# Designing a Minibinder Against a Nitroreductase: Reading the Interface One Mutation at a Time

The target is a nitroreductase from Lachnospiraceae, possibly a single domain of it. Nitroreductases are typically flavin-dependent enzymes that reduce nitro groups.

Target sequence: MFIEKMVLDKILEQRRSIREFDITELPEEKIEAVIEAGRLAPFAGLVQKNTDSFRHFFVIHRDSDMAEKIKVLCEEARRQEVVRIKNNGLADRYPEVAKIAKAMSERPANDIFISPWLIIIAERGGLPQREETCLGYIMENMWLKATEMDLAFRVCSGISDISNTDALKDLLGLDMGEVYAFDACNIGYPKNPIAERREHPKPVRSIKYFR

The binder is a minibinder of 69 residues.

Starting design: NISDIFLFIFVFFMGRKNYKQARQAAEQMIEILEKERKNTTDPEKKKEIEEDIEEVEKLLKIVEKEEEQ

The predicted pose of the binder on its target:
Amino acid sequence: MFIEKMVLDKILEQRRSIREFDITELPEEKIEAVIEAGRLAPFAGLVQKNTDSFRHFFVIHRDSDMAEKIKVLCEEARRQEVVRIKNNGLADRYPEVAKIAKAMSERPANDIFISPWLIIIAERGGLPQREETCLGYIMENMWLKATEMDLAFRVCSGISDISNTDALKDLLGLDMGEVYAFDACNIGYPKNPIAERREHPKPVRSIKYFR
Amino acid sequence: NISDIFLFIFVFFMGRKNYKQARQAAEQMIEILEKERKNTTDPEKKKEIEEDIEEVEKLLKIVEKEEEQ
């Protein structure tokens, strides 16, 4: 191998989902440094108007009124999925399904705000529609930056599960006439030292040349 | 413990009668729990994991029954 490992290589190897956060809150400067990495991600759409208004970051404290409103939307989406289970008869036919449906409909969305800060990312749709792809670029940039800064970070899929995206756009003050894709992450100080031994599964190397 | 992510994904696919994907989710959850069981030394936690596996196996049988119809 004629390329030596450098700082980025070490960060790529170190990156892990970390779901246990310290109660100590990050200063805004650290949050903004992570966001800047996400802001710099490429966009894959051919046509993007107003390149300063297609990518939005919403920094939400877990104790804010906004956090409570976001939790309500998540809980509503979960209840809507339970309605489907009831309507298709599975909950009536199988007690085991009824049990998980009941649990899901009653469970508060405490798994969303597991850190003092949640960041919601909204990416406007372009032509062709690549906004979900761009969210992947944004999220990985933010994740690598957080890893470089010795911060805890995890993707919060509960936000992308919100089915009422019009309500989410309205709540966040986004243009109701535009299509947006959403993703989110939790960010903070790690509760435990990151350097503890953790196996990170590595995909099998699959490299094929056509010469 | 059976993760919230699995429960949401399972309910999501079952609600849409996507039994193939619900089955795959349940199978993956069982694999995760089996690995966790193997790596756990606390007898009480190991018993909890075994009970979780049994619960997901019951769900998997339901999916397989619906999938065959």
């Amino acid at each position: 191998m004629f390329i030596e490992k450098m700082v980025l290589d070490k960060i790529l190897e170190q990156r892990r989902s970390i779901r246990e956060f310290d109660i100590t809150e990050l200063p805004e400067e650290k949050i903004e440094a992570v966001i800047e990495a996400g802001r710099l991600a490429p966009f894959a759409g051919l046509v993007q108007k107003n390149t300063d208004s297609f990518r939005h970051f919403f920094v939400i404290h877990r104790d804010s009124d906004m956090a409570e409103k976001i939790k309500v939307l998540c809980e509503e989406a979960r209840r809507q999925e339970v309605v489907r289970i009831k309507n298709n008869g599975l909950a009536d036919r199988y007690p085991e399904v009824a049990k998980i449906a009941k649990a899901m409909s009653e469970r508060p969305a405490n798994d969303i705000f597991i850190s003092p800060w949640l960041i919601i990312i909204a990416e406007r749709g372009g032509l062709p529609q690549r906004e979900e792809t761009c969210l992947g670029y944004i999220m990985e940039n933010m994740w690598l930056k957080a890893t470089e800064m010795d911060l805890a970070f995890r993707v919060c899929s509960g936000i992308s599960d919100i089915s009422n995206t019009d309500a989410l756009k309205d709540l966040l003050g986004l243009d109701m006439g535009e299509v947006y894709a959403f993703d989110a992450c939790n960010i903070g100080y790690p509760k435990n030292p990151i350097a503890e031994r953790r196996e990170h599964p590595k995909p099998v190397r699959s490299i094929k040349y056509f010469r | 413990n059976i993760s919230d992510i699995f429960l949401f994904i399972f309910v999501f696919f079952m609600g849409r009668k996507n039994y193939k994907q619900a089955r795959q989710a349940a199978e993956q959850m069982i694999e995760i729990l089996e690995k966790e069981r193997k790596n756990t030394t606390d007898p009480e936690k190991k018993k909890e994991i075994e009970e979780d596996i049994e619960e997901v196996e019951k769900l998997l049988k339901i999916v397989e029954k619906e999938e065959e119809q």

Every structure and every outcome below comes from a structure prediction model; no assay has measured any of this binding.

The modelled starting design uses two of its helices against the target. Helix 1, near the binder's N-terminus, brings a mostly greasy face: L7 and F10 pack against target I100, V11 reaches target E81, I85 and M104, F8 covers target R78, E81, M104 and D161, and M14 sits on target L90. Charged residues flank this face. Binder D4 forms a salt bridge with target R107, though it also lies near the like-charged D111, and binder R16 pairs with target E81.

Helix 3 supplies the second strip. Binder L59 packs on target E96 and I100, I62 on Y94, E96 and V97, and K58 on E96. Near the end of the helix, binder E66 forms a salt bridge with target R93 and a hydrogen bond with target Y94, while also packing on L90 and Y94.

In what follows, the template is the best design so far, and each mutant is compared with it.

## 1. D4N + E66A

Under D4N + E66A, the predicted affinity of this binder moves sharply downward, so the starting design remains the template. In the template, D4 on helix 1 holds target R107 through a salt bridge, and E66 on helix 3 does the same with target R93 while also hydrogen bonding to Y94. Asparagine keeps polarity but loses the charge; alanine loses nearly everything. The model gives no reliable placement for the mutant, so its new contacts cannot be read. Losing two acids that face arginines probably hurts, but the pair cannot be split into separate contributions.

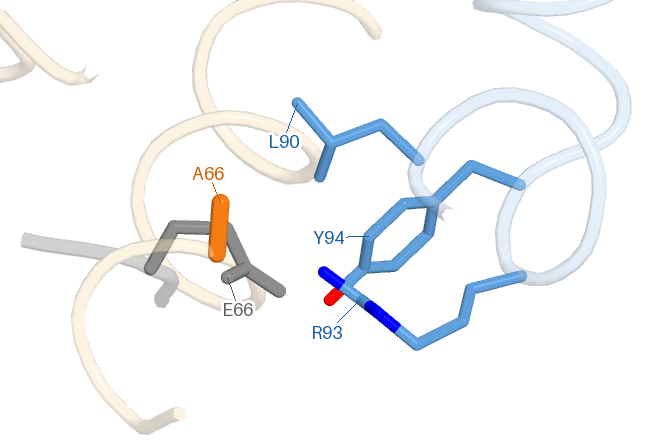
E66A on the binder, laid onto the earlier design's pose, with the old side chain in gray, the new one in orange and target residues L90, R93 and Y94 in blue. Here and below, any dashes link polar atoms that lie close in one sampled model; some don't hold up in repeat predictions, and the text doesn't count them.

## 2. G15D

The effect of G15D on predicted binding, judged against the template, is a large reduction, and the template stays as it is. G15 lies on helix 1, lightly touching target R84, I85 and N88. With no side chain, it contributes little itself. Aspartate adds a negative charge in a neighborhood that includes target E81, and like charges repel, which may be the problem. The neighboring R84 could in principle favor an acid, but any such benefit does not show in the prediction. No dependable pose is available to check either idea.

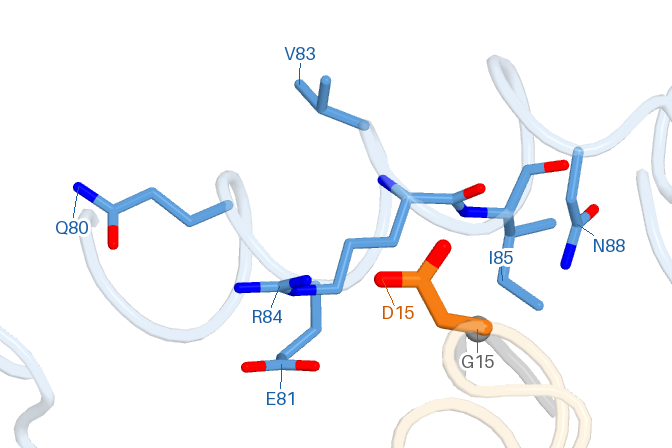
G15D on the binder, laid onto the earlier design's pose, with target residues Q80, E81, V83, R84, I85 and N88.

## 3. E66P

Tried E66P; binding to the target drops steeply, per model, and the template is unchanged. Here position 66 on helix 3 is mutated alone. The template's glutamate has the salt bridge with target R93, the hydrogen bond with Y94 and packing on L90 and Y94. Proline cannot supply the charge, and it also tends to disturb helices. Either effect could account for the loss, and without a trustworthy pose the two cannot be told apart.

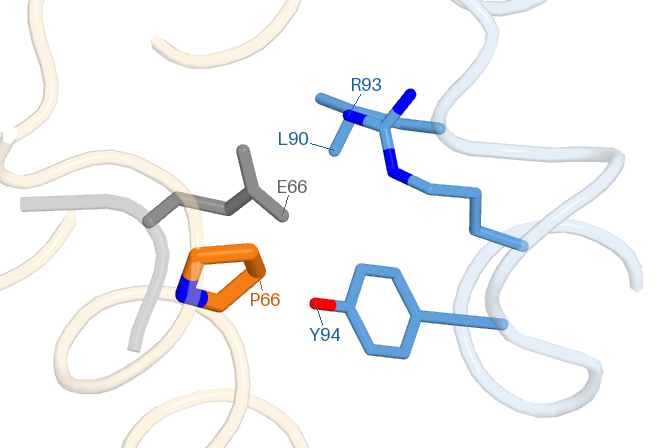
E66P on the binder, laid onto the earlier design's pose, with target residues L90, R93 and Y94.

## 4. V11Y + I62V

Introducing V11Y + I62V is predicted to lower binding to the target by a wide margin, so the template is kept. V11, on helix 1, packs against target E81, I85 and M104; I62, on helix 3, packs against Y94, E96 and V97. The first mutation swaps a small greasy side chain for a large aromatic one carrying a hydroxyl, while the second only trims a greasy one. Tyrosine's bulk is the more drastic change and may not fit, but the mutations are tested together and no confident complex is predicted, so that remains a suspicion.

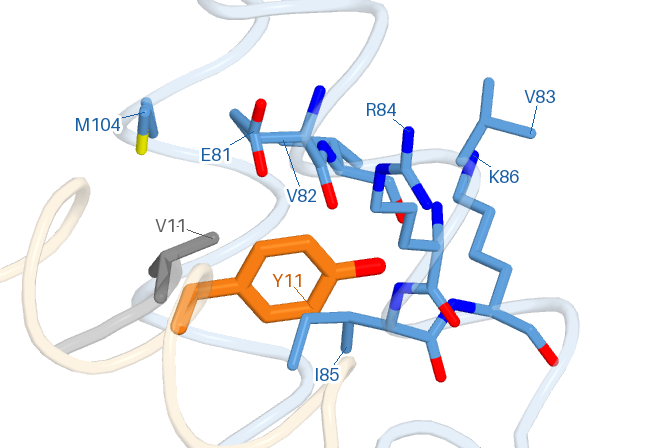
V11Y on the binder, laid onto the earlier design's pose, with target residues E81, V82, V83, R84, I85, K86 and M104.

## 5. N1S + I5D

Under N1S + I5D, the predicted affinity of this binder moves clearly upward, and this mutant becomes the template. Residue 1 sits in the loop before helix 1 and has no steady contact with the target as either asparagine or serine. I5, on helix 1, only grazes target S157. Its replacement, D5, is listed near target D111, a like-charge pairing that should be unfavorable if anything. The contacts therefore do not explain the gain, and it belongs to the pair rather than to either mutation.

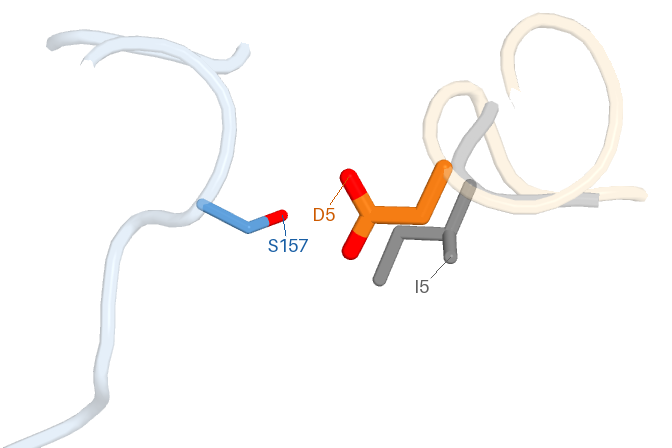
I5D on the binder, with target residue S157.

## 6. M14I

The effect of M14I on predicted binding, judged against the template, is neutral, so the template keeps its methionine. M14 sits on helix 1 and packs on target L90. Isoleucine holds that contact and adds I85 and V97, and its backbone hydrogen bonds to N88. Binder F10 and V11 also gain packing on I100. These extra contacts bring no predicted advantage, a reminder that a longer contact list is not a stronger interface. The two side chains are both greasy and similar in size, which plausibly explains why they are interchangeable here.

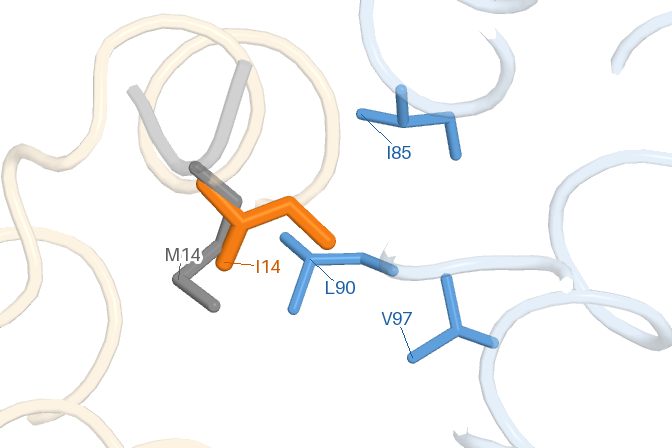
M14I on the binder, with target residues I85, L90 and V97.

## 7. L59A

Tried L59A; binding to the target drops, per model, by a plain but not drastic amount, and the template stands. L59 is on helix 3, where it packs on target E96 and I100. Alanine is much smaller and only just reaches I100. Elsewhere, binder L7 exchanges its I100 contact for packing on A103, M104 and R107, which does not make up the difference. The likely reason is simple: too little greasy surface remains at position 59.

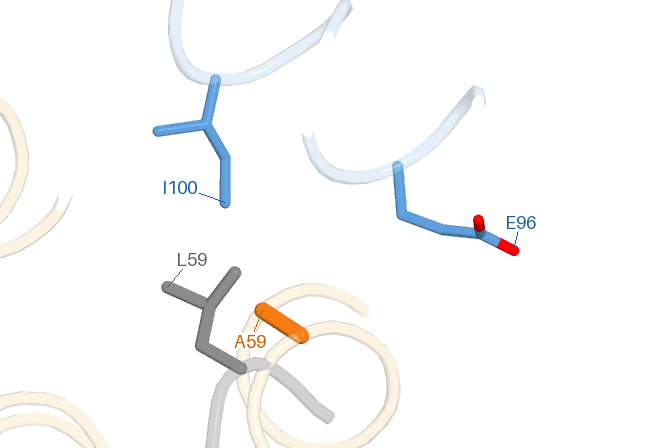
L59A on the binder, with target residues E96 and I100.

## 8. G15N

Introducing G15N is predicted to raise binding to the target, a clear gain, and the mutant becomes the template. The glycine on helix 1 offers only light contact with target R84, I85 and N88. The asparagine side chain hydrogen bonds to the backbone of target E81 and I85 and to the side chains of E81 and N88, and it packs on R84 and I85. Binder R16 loses its packing on R84, while L7 gains M104 and F10 gains I100. A neutral polar side chain probably suits this spot because it can hydrogen bond without bringing a negative charge toward E81.

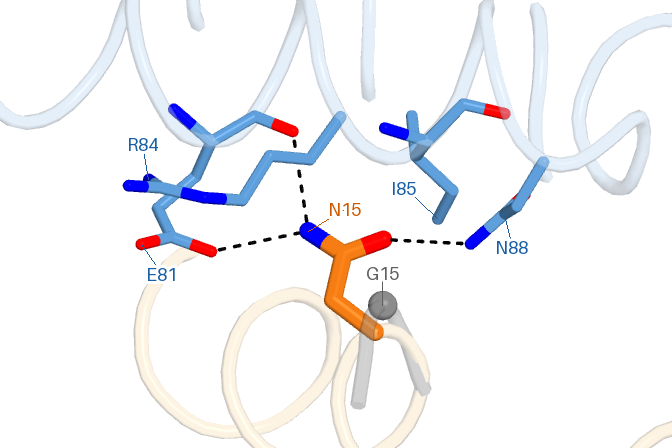
G15N on the binder, with target residues E81, R84, I85 and N88.

## 9. K58H + E66N

Under K58H + E66N, the predicted affinity of this binder moves sharply downward, and the template is retained. Both positions are on helix 3. K58 packs on target E96, and E66 has its salt bridge with R93 and hydrogen bond with Y94. Asparagine is polar but uncharged, so it cannot replace the salt bridge; histidine is usually less positively charged than lysine. Weaker charge pairing is a reasonable inference, but the model offers no reliable pose, and the two mutations remain entangled.

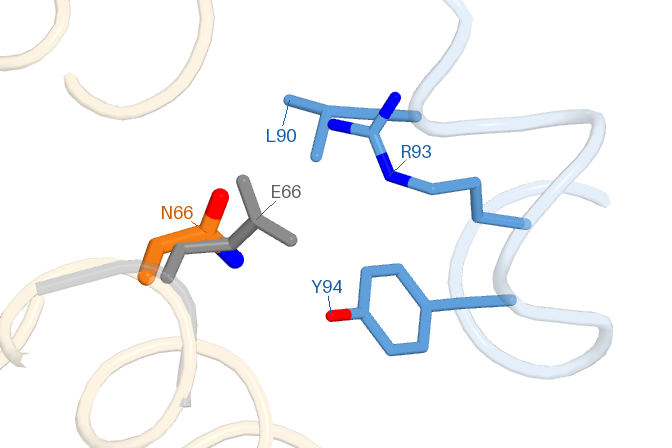
E66N on the binder, laid onto the earlier design's pose, with target residues L90, R93 and Y94.

## 10. I62K + E66N

The effect of I62K + E66N on predicted binding, judged against the template, is a large reduction, so nothing is carried forward. I62 on helix 3 packs on target Y94, E96 and V97. K62 still packs on Y94 and E96 and gains a salt bridge with E96, but it loses V97. N66 has no steady contact at all, so the links to R93, Y94 and L90 vanish. The binder also settles in a different pose. One new salt bridge apparently does not compensate for the lost contacts, though the share owed to each mutation is unknown.

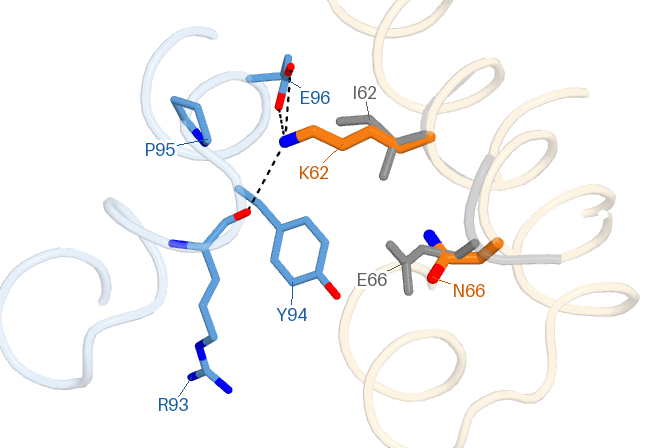
I62K and E66N on the binder, with the old binder laid onto the new pose and target residues R93, Y94, P95 and E96.

## 11. F10I + F12D

Tried F10I + F12D; binding to the target drops steeply, per model, and the template does not change. On helix 1, F10 packs on target I100, while F12 only grazes target E81. Isoleucine keeps F10's greasy character but not its aromatic ring. Aspartate turns a greasy side chain into an acid near another acid, so repulsion from E81 is a plausible contributor. No confident pose supports a firmer reading, and neither mutation is tested alone.

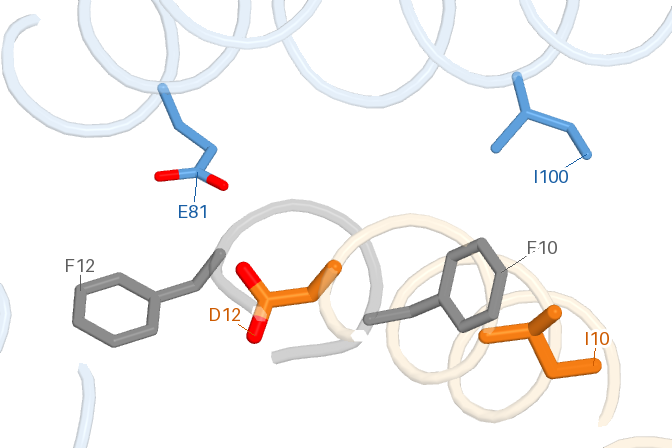
F12D and F10I on the binder, with target residues E81 and I100.

## 12. M14F

Introducing M14F is predicted to lower binding to the target greatly, so methionine stays in the template. On helix 1, F14 keeps the packing on target L90 and adds Y94 and V97. Yet its neighbors shift: F10 loses I100, and V11 gives up I85 and M104 in exchange for A101. N15 gains a backbone hydrogen bond to N88, and R16 packs on R84. The bulkier ring may gain its own contacts at its neighbors' expense, though the contact changes look modest for so large a predicted loss.

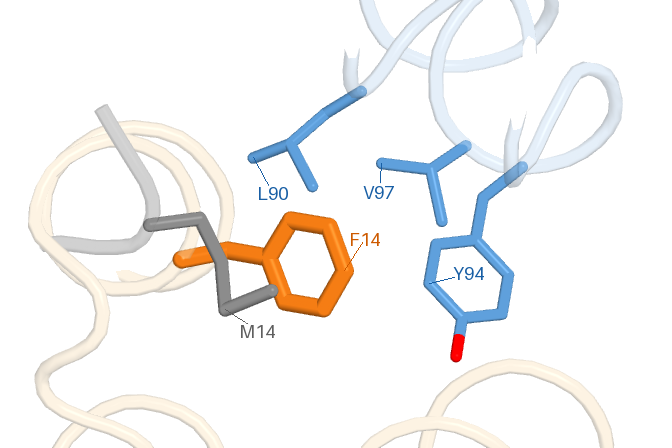
M14F on the binder, with target residues L90, Y94 and V97.

## 13. E55L

Under E55L, the predicted affinity of this binder moves clearly upward, and the mutant becomes the template. E55, on helix 3, forms a salt bridge with target K99. Leucine gives that up and packs on E96 and K99 instead. Other contacts appear too: the backbone of I2 hydrogen bonds to R107, L7 packs on R107, and L59 reaches V97. Greasy packing seems to be worth more here than the salt bridge, perhaps because leucine extends the apolar strip that L59 and I62 already form.

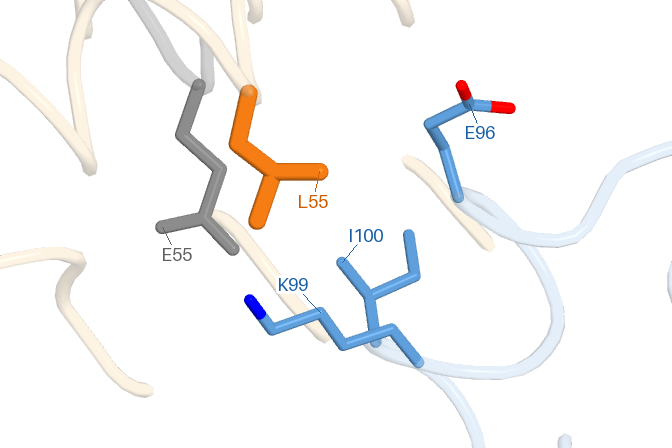
E55L on the binder, with target residues E96, K99 and I100.

## 14. I62Q

The effect of I62Q on predicted binding, judged against the template, is a large reduction, and the template is unchanged. This is a single mutation on helix 3, at a position where isoleucine packs on target Y94, E96 and V97. Glutamine is of broadly similar size but polar, so the loss of greasy character is the likeliest cause. The model does not place the mutant reliably, so its replacement contacts are unknown.

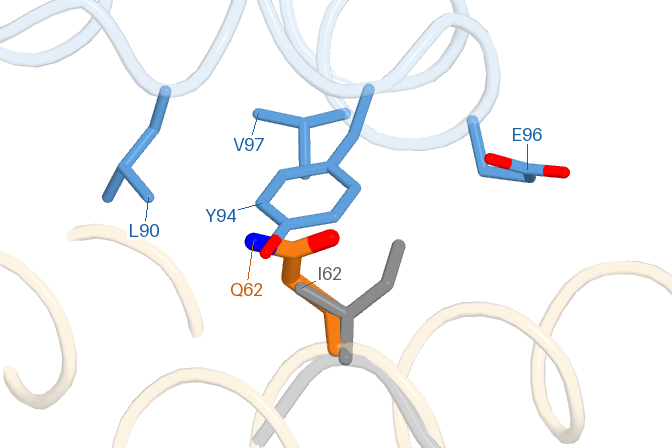
I62Q on the binder, laid onto the earlier design's pose, with target residues L90, Y94, E96 and V97.

## 15. N15D + L55V

Tried N15D + L55V; binding to the target drops steeply, per model, and the template holds. N15 on helix 1 hydrogen bonds to target E81, I85 and N88, while L55 on helix 3 packs on E96 and K99. Aspartate is close to asparagine in size but negatively charged, so repulsion from E81 is again a fair suspicion. Valine is still greasy, only shorter than leucine. With no confident pose and two mutations at once, the blame cannot be assigned.

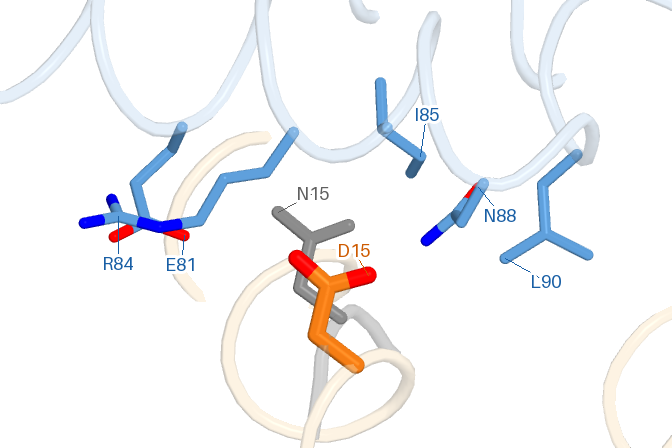
N15D on the binder, laid onto the earlier design's pose, with target residues E81, R84, I85, N88 and L90.

## The final design

The overall best is the E55L mutant, which carries N1S, I5D, G15N and E55L relative to the start. Its predicted binding is far better than that of the starting design, and its modelled interface is confident.

Final design: SISDDFLFIFVFFMNRKNYKQARQAAEQMIEILEKERKNTTDPEKKKEIEEDIELVEKLLKIVEKEEEQ

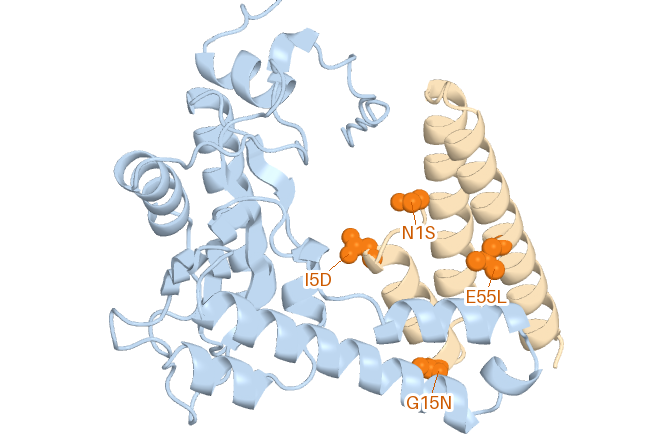
The whole final complex, with the target in pale blue, the binder in pale orange and the side chains that differ from the start as orange spheres.

In this model, binder D5 hydrogen bonds to target S157 while still lying near the acids D111 and D161. That offers a possible benefit for I5D, but not proof of one.

## What this target wants from a binder

The predictions favor a greasy core on two helices. On helix 3, position 62 wants a greasy side chain: glutamine alone is predicted to be very costly, and the valine and lysine mutants also fail, though each in company with another mutation. Position 59 wants more bulk than alanine. Position 55 favors leucine over glutamate, while valine there is tested only alongside N15D.

On helix 1, position 14 accepts methionine or isoleucine about equally, but phenylalanine is predicted to be much worse. F10 and V11 pack on the target's apolar patch, yet their mutations come only in pairs, so keeping them is prudent rather than proven.

Polar positions need the right charge as well as polarity. Position 15 favors neutral asparagine, which hydrogen bonds around target E81; aspartate fares badly there both alone and paired with L55V. At position 66, glutamate faces target R93 and Y94, and every replacement tried is predicted to be far worse. Only proline is tested alone, however, and it may also disturb the helix. D4 likewise faces R107, but its only mutation is paired with E66A.

The predictions therefore favor keeping acids opposite the target's arginines, keeping new acids away from E81, and filling the strip around Y94, V97 and I100 with greasy side chains that fit. They also advise caution with contact counting: M14I and M14F both add contacts around position 14, and neither is predicted to improve binding.